The target is a DUF5619 domain-containing protein: MAIDFTQSEIDTIKKHIDGRWQKKDHGVHMGDIEVGGEEKPAAVWEDGYYTFVVLKIADGKYKNMFYFMRDKRFDTGTDEYTDLDECVDSIMKAQADFSLSKNTKGLKVEINKE

The starting antibody Fv, with its heavy chain (HC) and light chain (LC) each numbered sequentially: VH: QVQLQESGAEVMKPGASVKISCKATGYTREEYFDEWVKQRPGHGLEWIGEIIPPYDEEYYNEKFKGKATFTADTSSNTAYMQLSSLTSEDSAVYYCARGRNPMEYWGQGTTLTVSS VL: DIELTQSPATLSVTPGDSVSLSCRASQSVFFMLHWYQQKSHESPRLLIKYALFKMSGIPSRFSGSGSGTDFTLSINSVETEDFGMYFCQQDNTELRTFGGGTKLEIK

Co-folded model of the target and the binder:
């Protein structure tokens, strides 16, 4: 059976996005991304020069990343989250820290890696 | 409603230079890329490069370094591309495009004809 | 440079047929691939971003799939307004590159 984000999970992701950018109408794009020959649910949203991705890799397991300037990919250094709130919160905080300083401690740089 | 309006068609002699403009209206986001794309019949679409006015940065496809020069006037929301030392190989339709990552908004195209 | 190879170069169909257009990358672009439609004498139009996400106003008969090196644009029940050129484009590198295009034409 293919996995998908539940409505509760979608609402959780949107709550974090709305909490940060309430003055902007940020859409969240939901779809399946093929990873390792299998389709995995993804939530994708954008702000300025940043693109955020949250993947559901299994029931109760999540992965995050953000892109800067289209091609520079970053994550938090954690390969798997079991708490969706933490997954979304941590990547958004990591991006905010990146944009305010050049200090990327806790970020894993994976440019052009698949 | 976002609209990108390019300057009109140009007929130029070899060796001349031309400057194509692209004026954006209705675009309200502060972050964007202004992209330039070349299309010749039978050659598809070719990315020339981009200018990022909020960061004052430019990136060129290596094939067009020395051929194309980008500038922008943020007060008029207009991007420019200058093509120098024109040859018949430069005859094409030139598009500007704007967006954040993918090229969401496109100009109508500027046809450039270089003939002796 | 990442090369994008689109196939077939030309696809002749009757309205109502369903079709799949292929885009293959010389190396992985993850999901950083976009699809454009260009009708005769028009500018390109962004159809799908990030392999999967239809832009606002794009008919439900269009869908995208794939990641890594193999990508597909699908059109279920082609309509007469769908004829034209289709291009893929990748953003996984500083250099943006386009595929050579697929011409969708009436049989």
């Amino acid at each position: 059976m293919a996995i998908d984000f539940t409505q509760s999970e979608i609402d959780t992701i949107k709550k974090h996005i709305d909490g940060r950018w309430q003055k902007k109408d940020h859409g969240v794009h939901m779809g399946d991304i093929e990873v390792g020959g299998e389709e995995k649910p993804a939530a994708v949203w954008e702000d300025g020069y940043y693109t955020f991705v949250v993947l559901k890799i299994a029931d109760g397991k999540y992965k995050n990343m953000f892109y800067f300037m289209r091609d520079k990919r970053f994550d938090t250094g954690t390969d798997e989250y079991t708490d969706l709130d933490e997954c979304v919160d941590s990547i958004m905080k990591a991006q905010a820290d990146f944009s305010l300083s050049k200090n990327t401690k806790g970020l894993k740089v994976e440019i052009n890696k698949e | 409603q976002v609209q990108l309006q390019e300057s009109g068609a140009e007929v130029m002699k070899p060796g001349a230079s031309v400057k194509i403009s692209c004026k954006a209206t209705g675009y309200t986001r502060e972050e964007y890329f202004d992209e330039w794309v070349k299309q010749r019949p039978g050659h598809g679409l070719e990315w020339i490069g981009e200018i990022i006015p909020p960061y004052d940065e430019e990136y060129y496809n290596e094939k067009f370094k020395g051929k194309a020069t980008f500038t922008a006037d943020t007060s008029s929301n207009t991007a420019y591309m200058q093509l120098s030392s024109l040859t018949s190989e430069d005859s094409a339709v030139y598009y500007c495009a704007r967006g954040r990552n993918p090229m969401e908004y496109w100009g109508q195209g500027t046809t450039l004809t270089v003939s002796s | 440079d990442i090369e994008l190879t689109q196939s077939p170069a030309t696809l002749s169909v009757t309205p109502g047929d369903s079709v799949s257009l292929s885009c293959r990358a010389s190396q992985s672009v993850f999901f950083m691939l976009h699809w454009y439609q260009q009708k005769s004498h028009e500018s390109p139009r962004l159809l799908i971003k990030y392999a999967l996400f239809k832009m606002s106003g794009i008919p439900s008969r269009f869908s995208g799939s794939g990641s890594g090196t193999d990508f597909t644009l699908s059109i279920n029940s082609v309509e007469t307004e769908d004829f034209g050129m289709y291009f893929c484009q990748q953003d996984n590198t500083e250099l943006r590159t386009f595929g050579g295009g697929t011409k969708l034409e009436i049989k």

All structures and outcomes here are computed predictions, not measurements.

What happens when LC Met32, which rests on target Tyr67, becomes Phe, and LC Asp91, which lies against target Arg70, becomes Ala? The modelled interaction gets weaker than in the baseline, the best design so far. Phe32 still meets Tyr67, but Ala91 hardly reaches Arg70. Losing that polar partner for arginine may be the cost, though the substitutions are not tested separately.

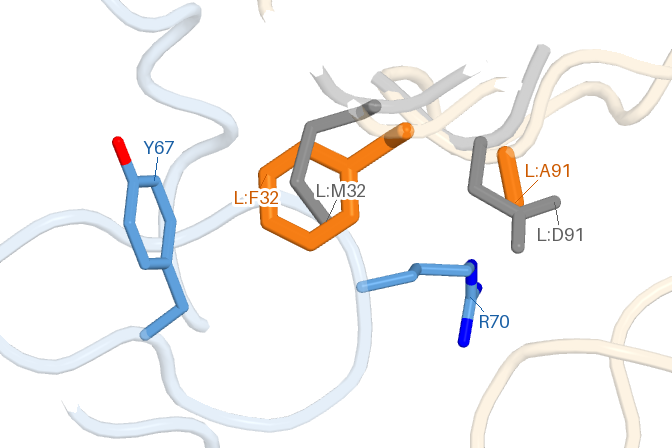
LC Met32 to Phe and Asp91 to Ala near target Tyr67 and Arg70, with old side chains gray, new ones orange and target residues blue. Each close-up shows one of several predicted models, with close polar atoms joined by dashes; the description keeps to bonds found in a majority of the models.

What if LC Asp91, beside target Arg70, changes to Asn instead? The modelled interaction stays about the same. Asn keeps the contact, suggesting that a polar group of similar shape can serve without the charge.

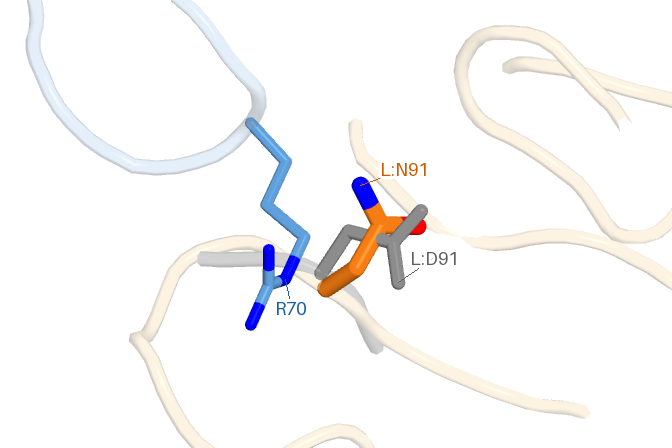
LC Asp91 to Asn beside target Arg70.

How does LC Met32 to Gln fare together with LC Leu52 to Lys? The methionine touches target Tyr67, and the leucine covers target Gly31, Asp32 and Ile33. This pair weakens the modelled interaction. Gln32 keeps Tyr67 and hydrogen-bonds to the backbone of target Arg70, while Lys52 bonds to the Asp32 backbone and forms a salt bridge with target Glu39. Such bonds compete with water and may not repay the nonpolar contact given up.

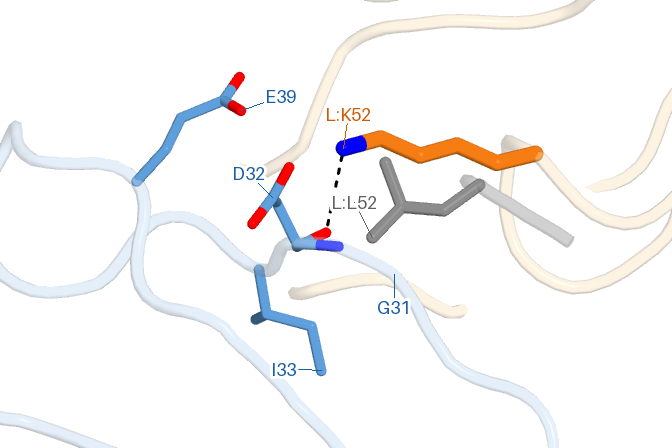
LC Leu52 to Lys with target Gly31, Asp32, Ile33 and Glu39.

HC Pro54 only grazes target Tyr49, so what does Asp do there? The modelled interaction gets stronger, and this variant becomes the baseline. Asp54 presses against Tyr49 and hydrogen-bonds to it, a likely benefit that proline's side chain cannot offer. The LC also gains contacts with target Asn112 and Glu114.

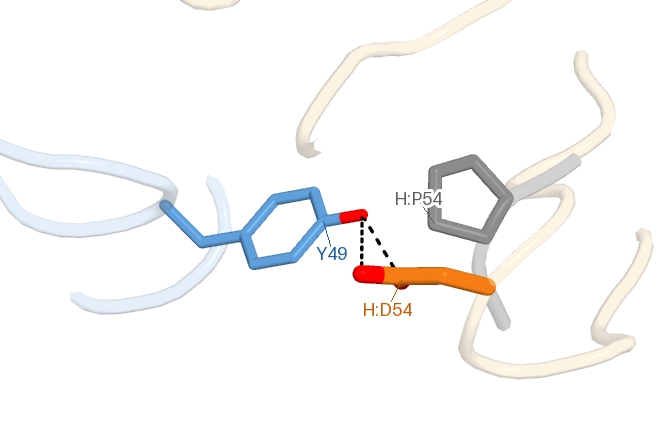
HC Pro54 to Asp beside target Tyr49.

LC Tyr50 hydrogen-bonds to target Glu46 and Thr51. What follows from removing its hydroxyl with Tyr50 to Phe? There is little change in the modelled interaction, and Tyr stays. Phe lies against both residues, so the ring appears to matter more than the bonds.

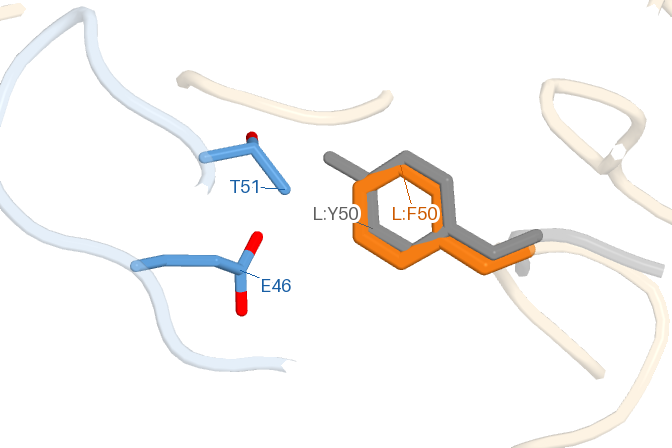
LC Tyr50 to Phe with target Glu46 and Thr51.

What about HC Tyr55 to Val with HC Asn101 to Gln? The tyrosine contacts target Tyr49, Phe68, Met69 and Lys102, while the asparagine brushes target Glu46 and Arg70. The result is a weaker modelled interaction. Gln101 bonds to the backbones of Tyr49 and Met69, but Val55 barely reaches Met69, and HC Tyr32 and Asp54 lose contacts with Tyr49. The missing ring probably outweighs the new bonds.

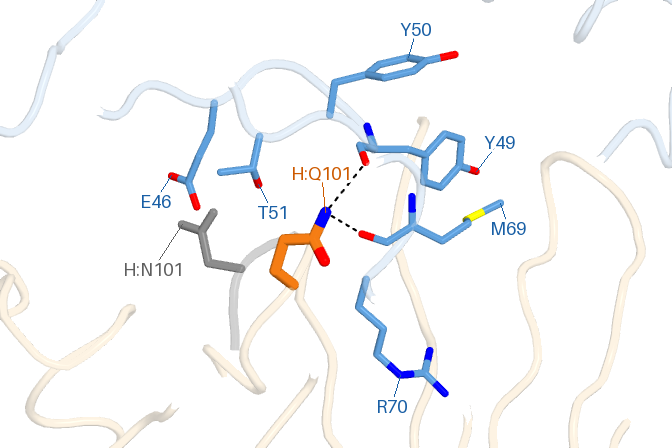
HC Asn101 to Gln among target Glu46, Tyr49, Tyr50, Thr51, Met69 and Arg70.

LC Phe31 sits on target Ile33, Val44 and Val53. How does Ser compare? The modelled interaction gets much weaker, and no reliable pose emerges. A small polar side chain is probably a poor cover for this hydrophobic patch on the target's strands.

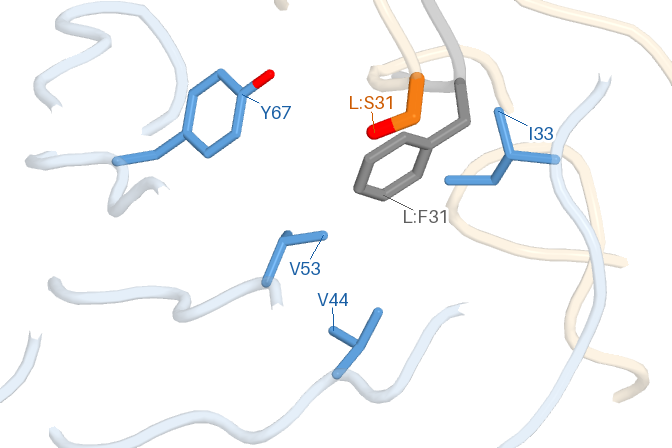
LC Phe31 to Ser with target Ile33, Val44, Val53 and Tyr67.

And what of HC Phe33 to Tyr, where the ring touches target Tyr49, Met69 and Arg70? The modelled interaction holds roughly steady, so Phe remains. Tyr keeps Tyr49 and Met69 but loses Arg70, and HC Tyr32 loses its backbone bond to Tyr49. The hydroxyl seems to add nothing useful.

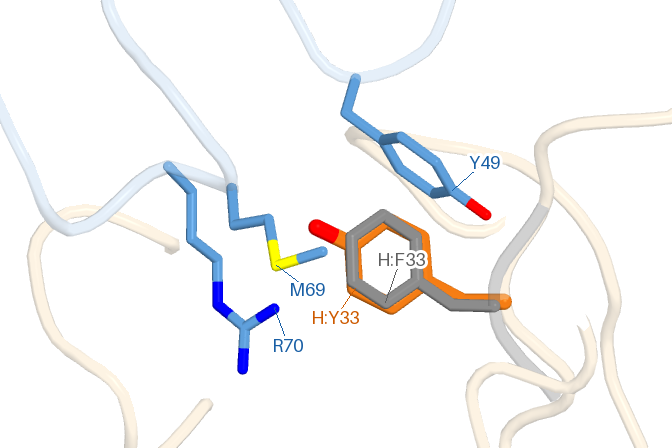
HC Phe33 to Tyr with target Tyr49, Met69 and Arg70.

What comes of LC Phe31 to Ile, on the target's Ile33, Val44 and Val53 patch, combined with LC Thr93 to Ser, next to target Asn112 and Glu114? The modelled interaction strengthens, and both enter the baseline. Ile31 keeps Ile33, neighboring LC Phe30 picks up Val53, and Ser93 just brushes target Asp71. A smaller hydrophobic residue may let its neighbors settle onto the patch, but neither substitution can be credited alone.

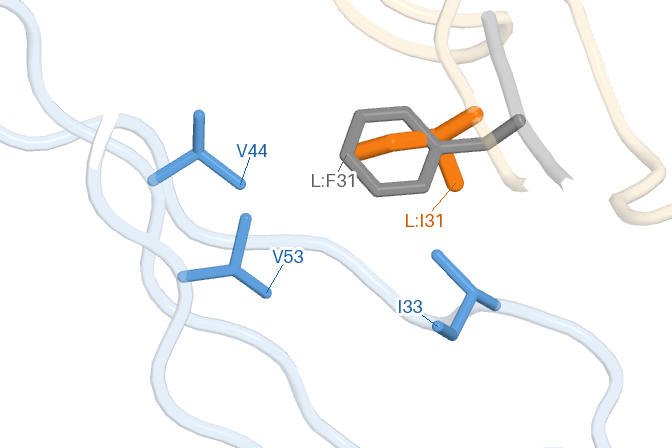
LC Phe31 to Ile with target Ile33, Val44 and Val53.

LC Leu52 covers target Gly31, Asp32 and Ile33, while LC Glu94 bonds through its backbone to target Asp71 and pairs with target Lys108. What do Leu52 to Ala and Glu94 to Phe bring? A much weaker modelled interaction. Ala52 makes no lasting contact, and Phe94 rests on target Glu114 with the salt bridge gone. Lost packing and lost charge pairing may both contribute.

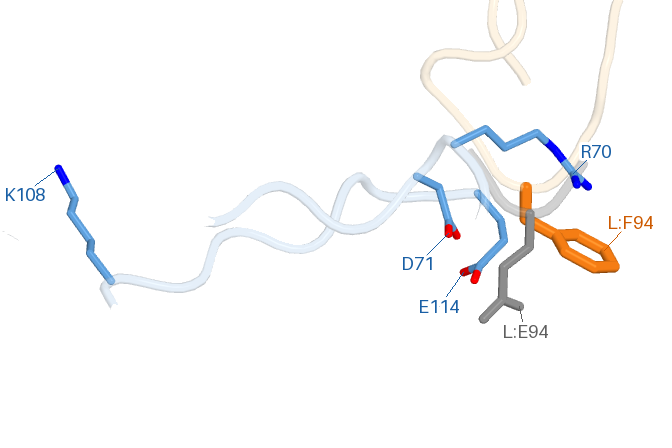
LC Glu94 to Phe with target Arg70, Asp71, Lys108 and Glu114.

How does the model respond to HC Tyr55 to Trp, against target Tyr49, Phe68 and Met69, plus LC Leu52 to Val, over target Gly31, Asp32 and Ile33? The modelled interaction is essentially unchanged, and neither is kept. Trp55 retains Tyr49 and Met69, and Val52 retains Ile33. Preserving an aromatic ring at one site and a branched hydrophobe at the other seems sufficient.

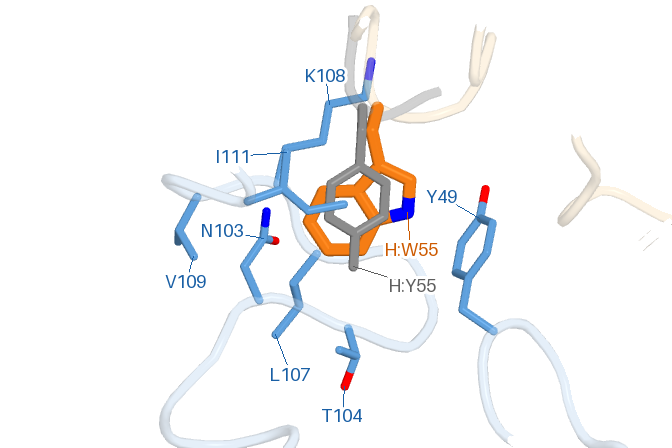
HC Tyr55 to Trp with target Tyr49 and nearby residues including Leu107, Lys108 and Ile111.

What if HC Arg29 to Asp, HC Phe33 to Val, HC Arg100 to Gln and LC Met32 to Phe come together? Arg29 has no stable contact, Phe33 touches target Tyr49, Met69 and Arg70, Arg100 skims target Glu46 and Gly48, and Met32 meets target Tyr67 and Arg70.

The modelled interaction gets stronger, and all four join the baseline. Asp29 remains off the target, and Val33 keeps Tyr49 and Met69. Gln100 rests on Gly48 and bonds through its backbone to Arg70, while Phe32 adds target Thr51. HC Glu50 loses its salt bridge to Arg70, and HC Glu57 gains one to target Lys102. Better packing and less positive charge near Arg70 may help, though individual contributions are unresolved.

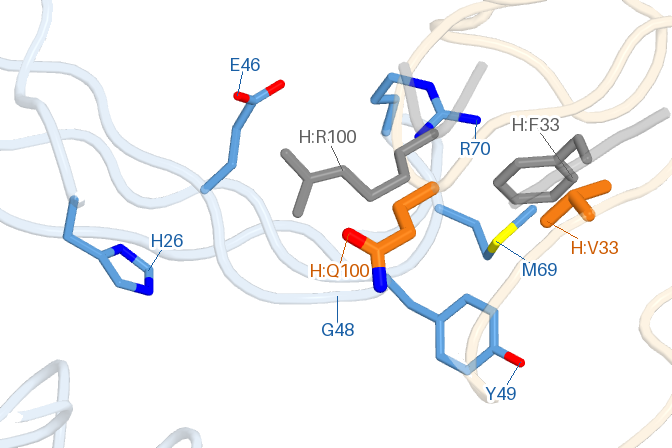
HC Arg100 to Gln and Phe33 to Val with target His26, Glu46, Gly48, Tyr49, Met69 and Arg70.

Where do HC Tyr55 to His and LC Ile31 to Pro, Phe53 to Leu and Asn92 to Tyr lead? On the target, Tyr55 touches Tyr49, Phe68 and Lys102; Ile31 touches Ile33 and Val44; Phe53 touches His29, Met30 and Val44; and Asn92 bonds to the Arg70 backbone. The modelled interaction weakens sharply, leaving no dependable pose. Proline could distort the loop over the hydrophobic patch, but the cause cannot be singled out.

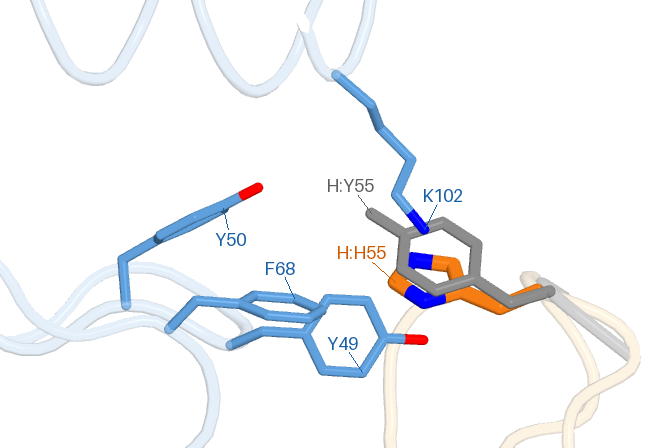
HC Tyr55 to His, laid onto the baseline's pose, with target Tyr49, Tyr50, Phe68 and Lys102.

What is the effect of HC Glu31 to Leu with LC Phe30 to Leu, Asp91 to Thr and Ser93 to Tyr? On the target, Glu31 meets Tyr49; Phe30 spans Ile33, Val53, Met65 and Tyr67; Asp91 forms a salt bridge with Arg70; and Ser93 touches Asn112 and Glu114. The modelled interaction becomes far weaker, and the pose is uncertain. Giving up both a broad aromatic contact and a partner for Arg70 is a plausible cause.

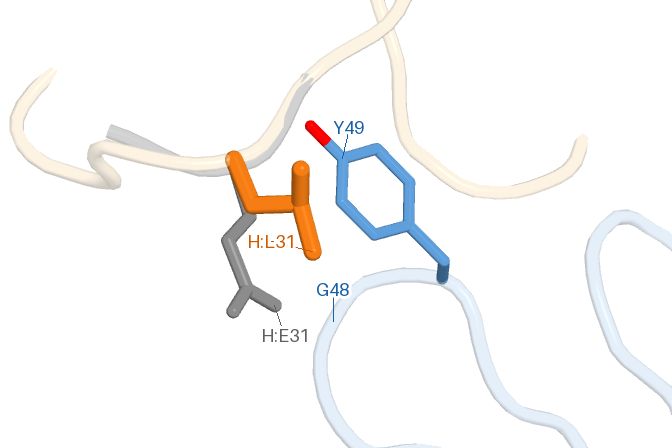
HC Glu31 to Leu, laid onto the baseline's pose, with target Gly48 and Tyr49.

LC Ile31 touches target Ile33 and Val44, and LC Phe53 touches target His29, Met30 and Val44. What happens with Ile31 to Met and Phe53 to Leu? The modelled interaction barely moves, and the baseline stands. Met31 keeps the same partners, while Leu53 keeps only His29. Both sites seem to tolerate some change in shape if they stay hydrophobic.

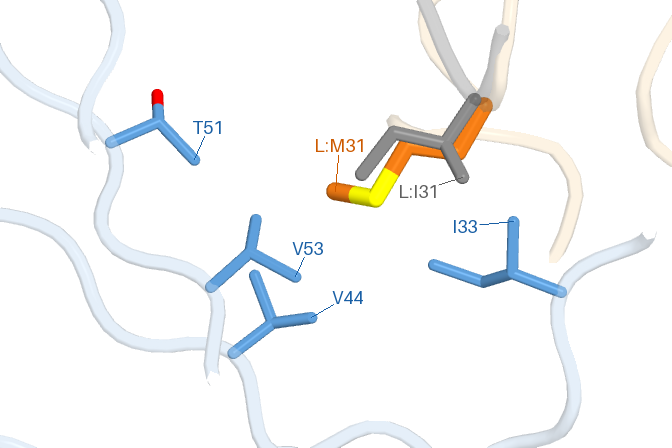
LC Ile31 to Met with target Ile33, Val44, Thr51 and Val53.

LC Leu95 has no persistent contact with the target, so what does Leu95 to Lys do? The modelled interaction gets weaker, and Leu stays. Lys makes no lasting contact either, yet LC Tyr50 and Asn92 lose target Arg70, and HC Glu57 loses target Lys102. The effect appears indirect, perhaps through a shift in the loop.

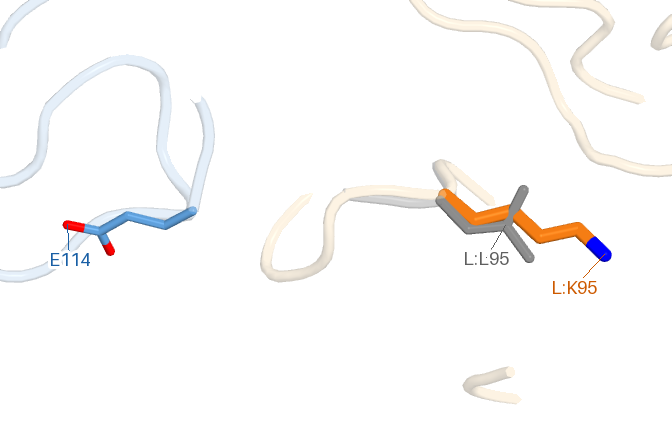
LC Leu95 to Lys near target Glu114.

The best design carries HC Arg29 to Asp, Phe33 to Val, Pro54 to Asp and Arg100 to Gln, with LC Phe31 to Ile, Met32 to Phe and Thr93 to Ser. Its modelled interaction is much stronger than the starting design's, and its interface is confidently predicted.

Its sequence is: VH: QVQLQESGAEVMKPGASVKISCKATGYTDEEYVDEWVKQRPGHGLEWIGEIIPDYDEEYYNEKFKGKATFTADTSSNTAYMQLSSLTSEDSAVYYCARGQNPMEYWGQGTTLTVSS VL: DIELTQSPATLSVTPGDSVSLSCRASQSVFIFLHWYQQKSHESPRLLIKYALFKMSGIPSRFSGSGSGTDFTLSINSVETEDFGMYFCQQDNSELRTFGGGTKLEIK

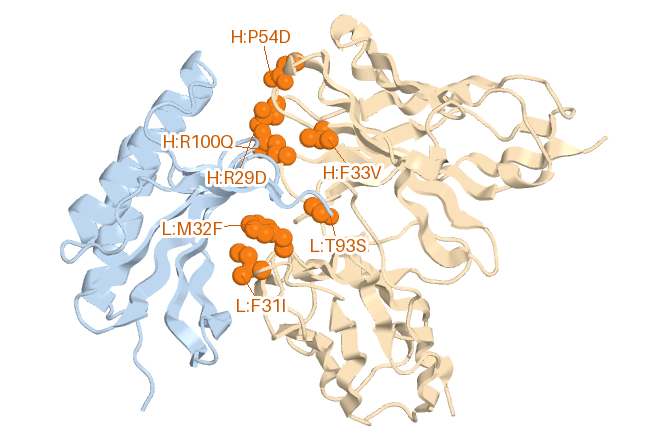
The whole complex, with the target pale blue, the binder pale orange and side chains that differ from the start as orange spheres.

The predictions favor hydrophobic cover for the target's Ile33, Val44, Val53 and Tyr67. Here that comes from Phe at LC 30 and 32, with Ile or Met at LC 31, flanked by Leu or Val at LC 52 and a hydrophobe at LC 53. Target Glu46 and Thr51 suit an aromatic ring at LC 50, with or without a hydroxyl.

Around target Tyr49, they favor the hydrogen-bonding Asp at HC 54, a large aromatic at HC 55 and nonpolar contact from HC 33. Target Arg70 suits Asp or Asn at LC 91, and the best design also places the neutral Gln at HC 100 nearby.

They disfavor Ser at LC 31 most clearly, and Lys at LC 95 as well. On the less certain evidence of combined substitutions, they also argue against shrinking HC 55 to Val or LC 52 or 91 to Ala, replacing LC Glu94 with Phe, and trading nonpolar packing for extra polar bonds.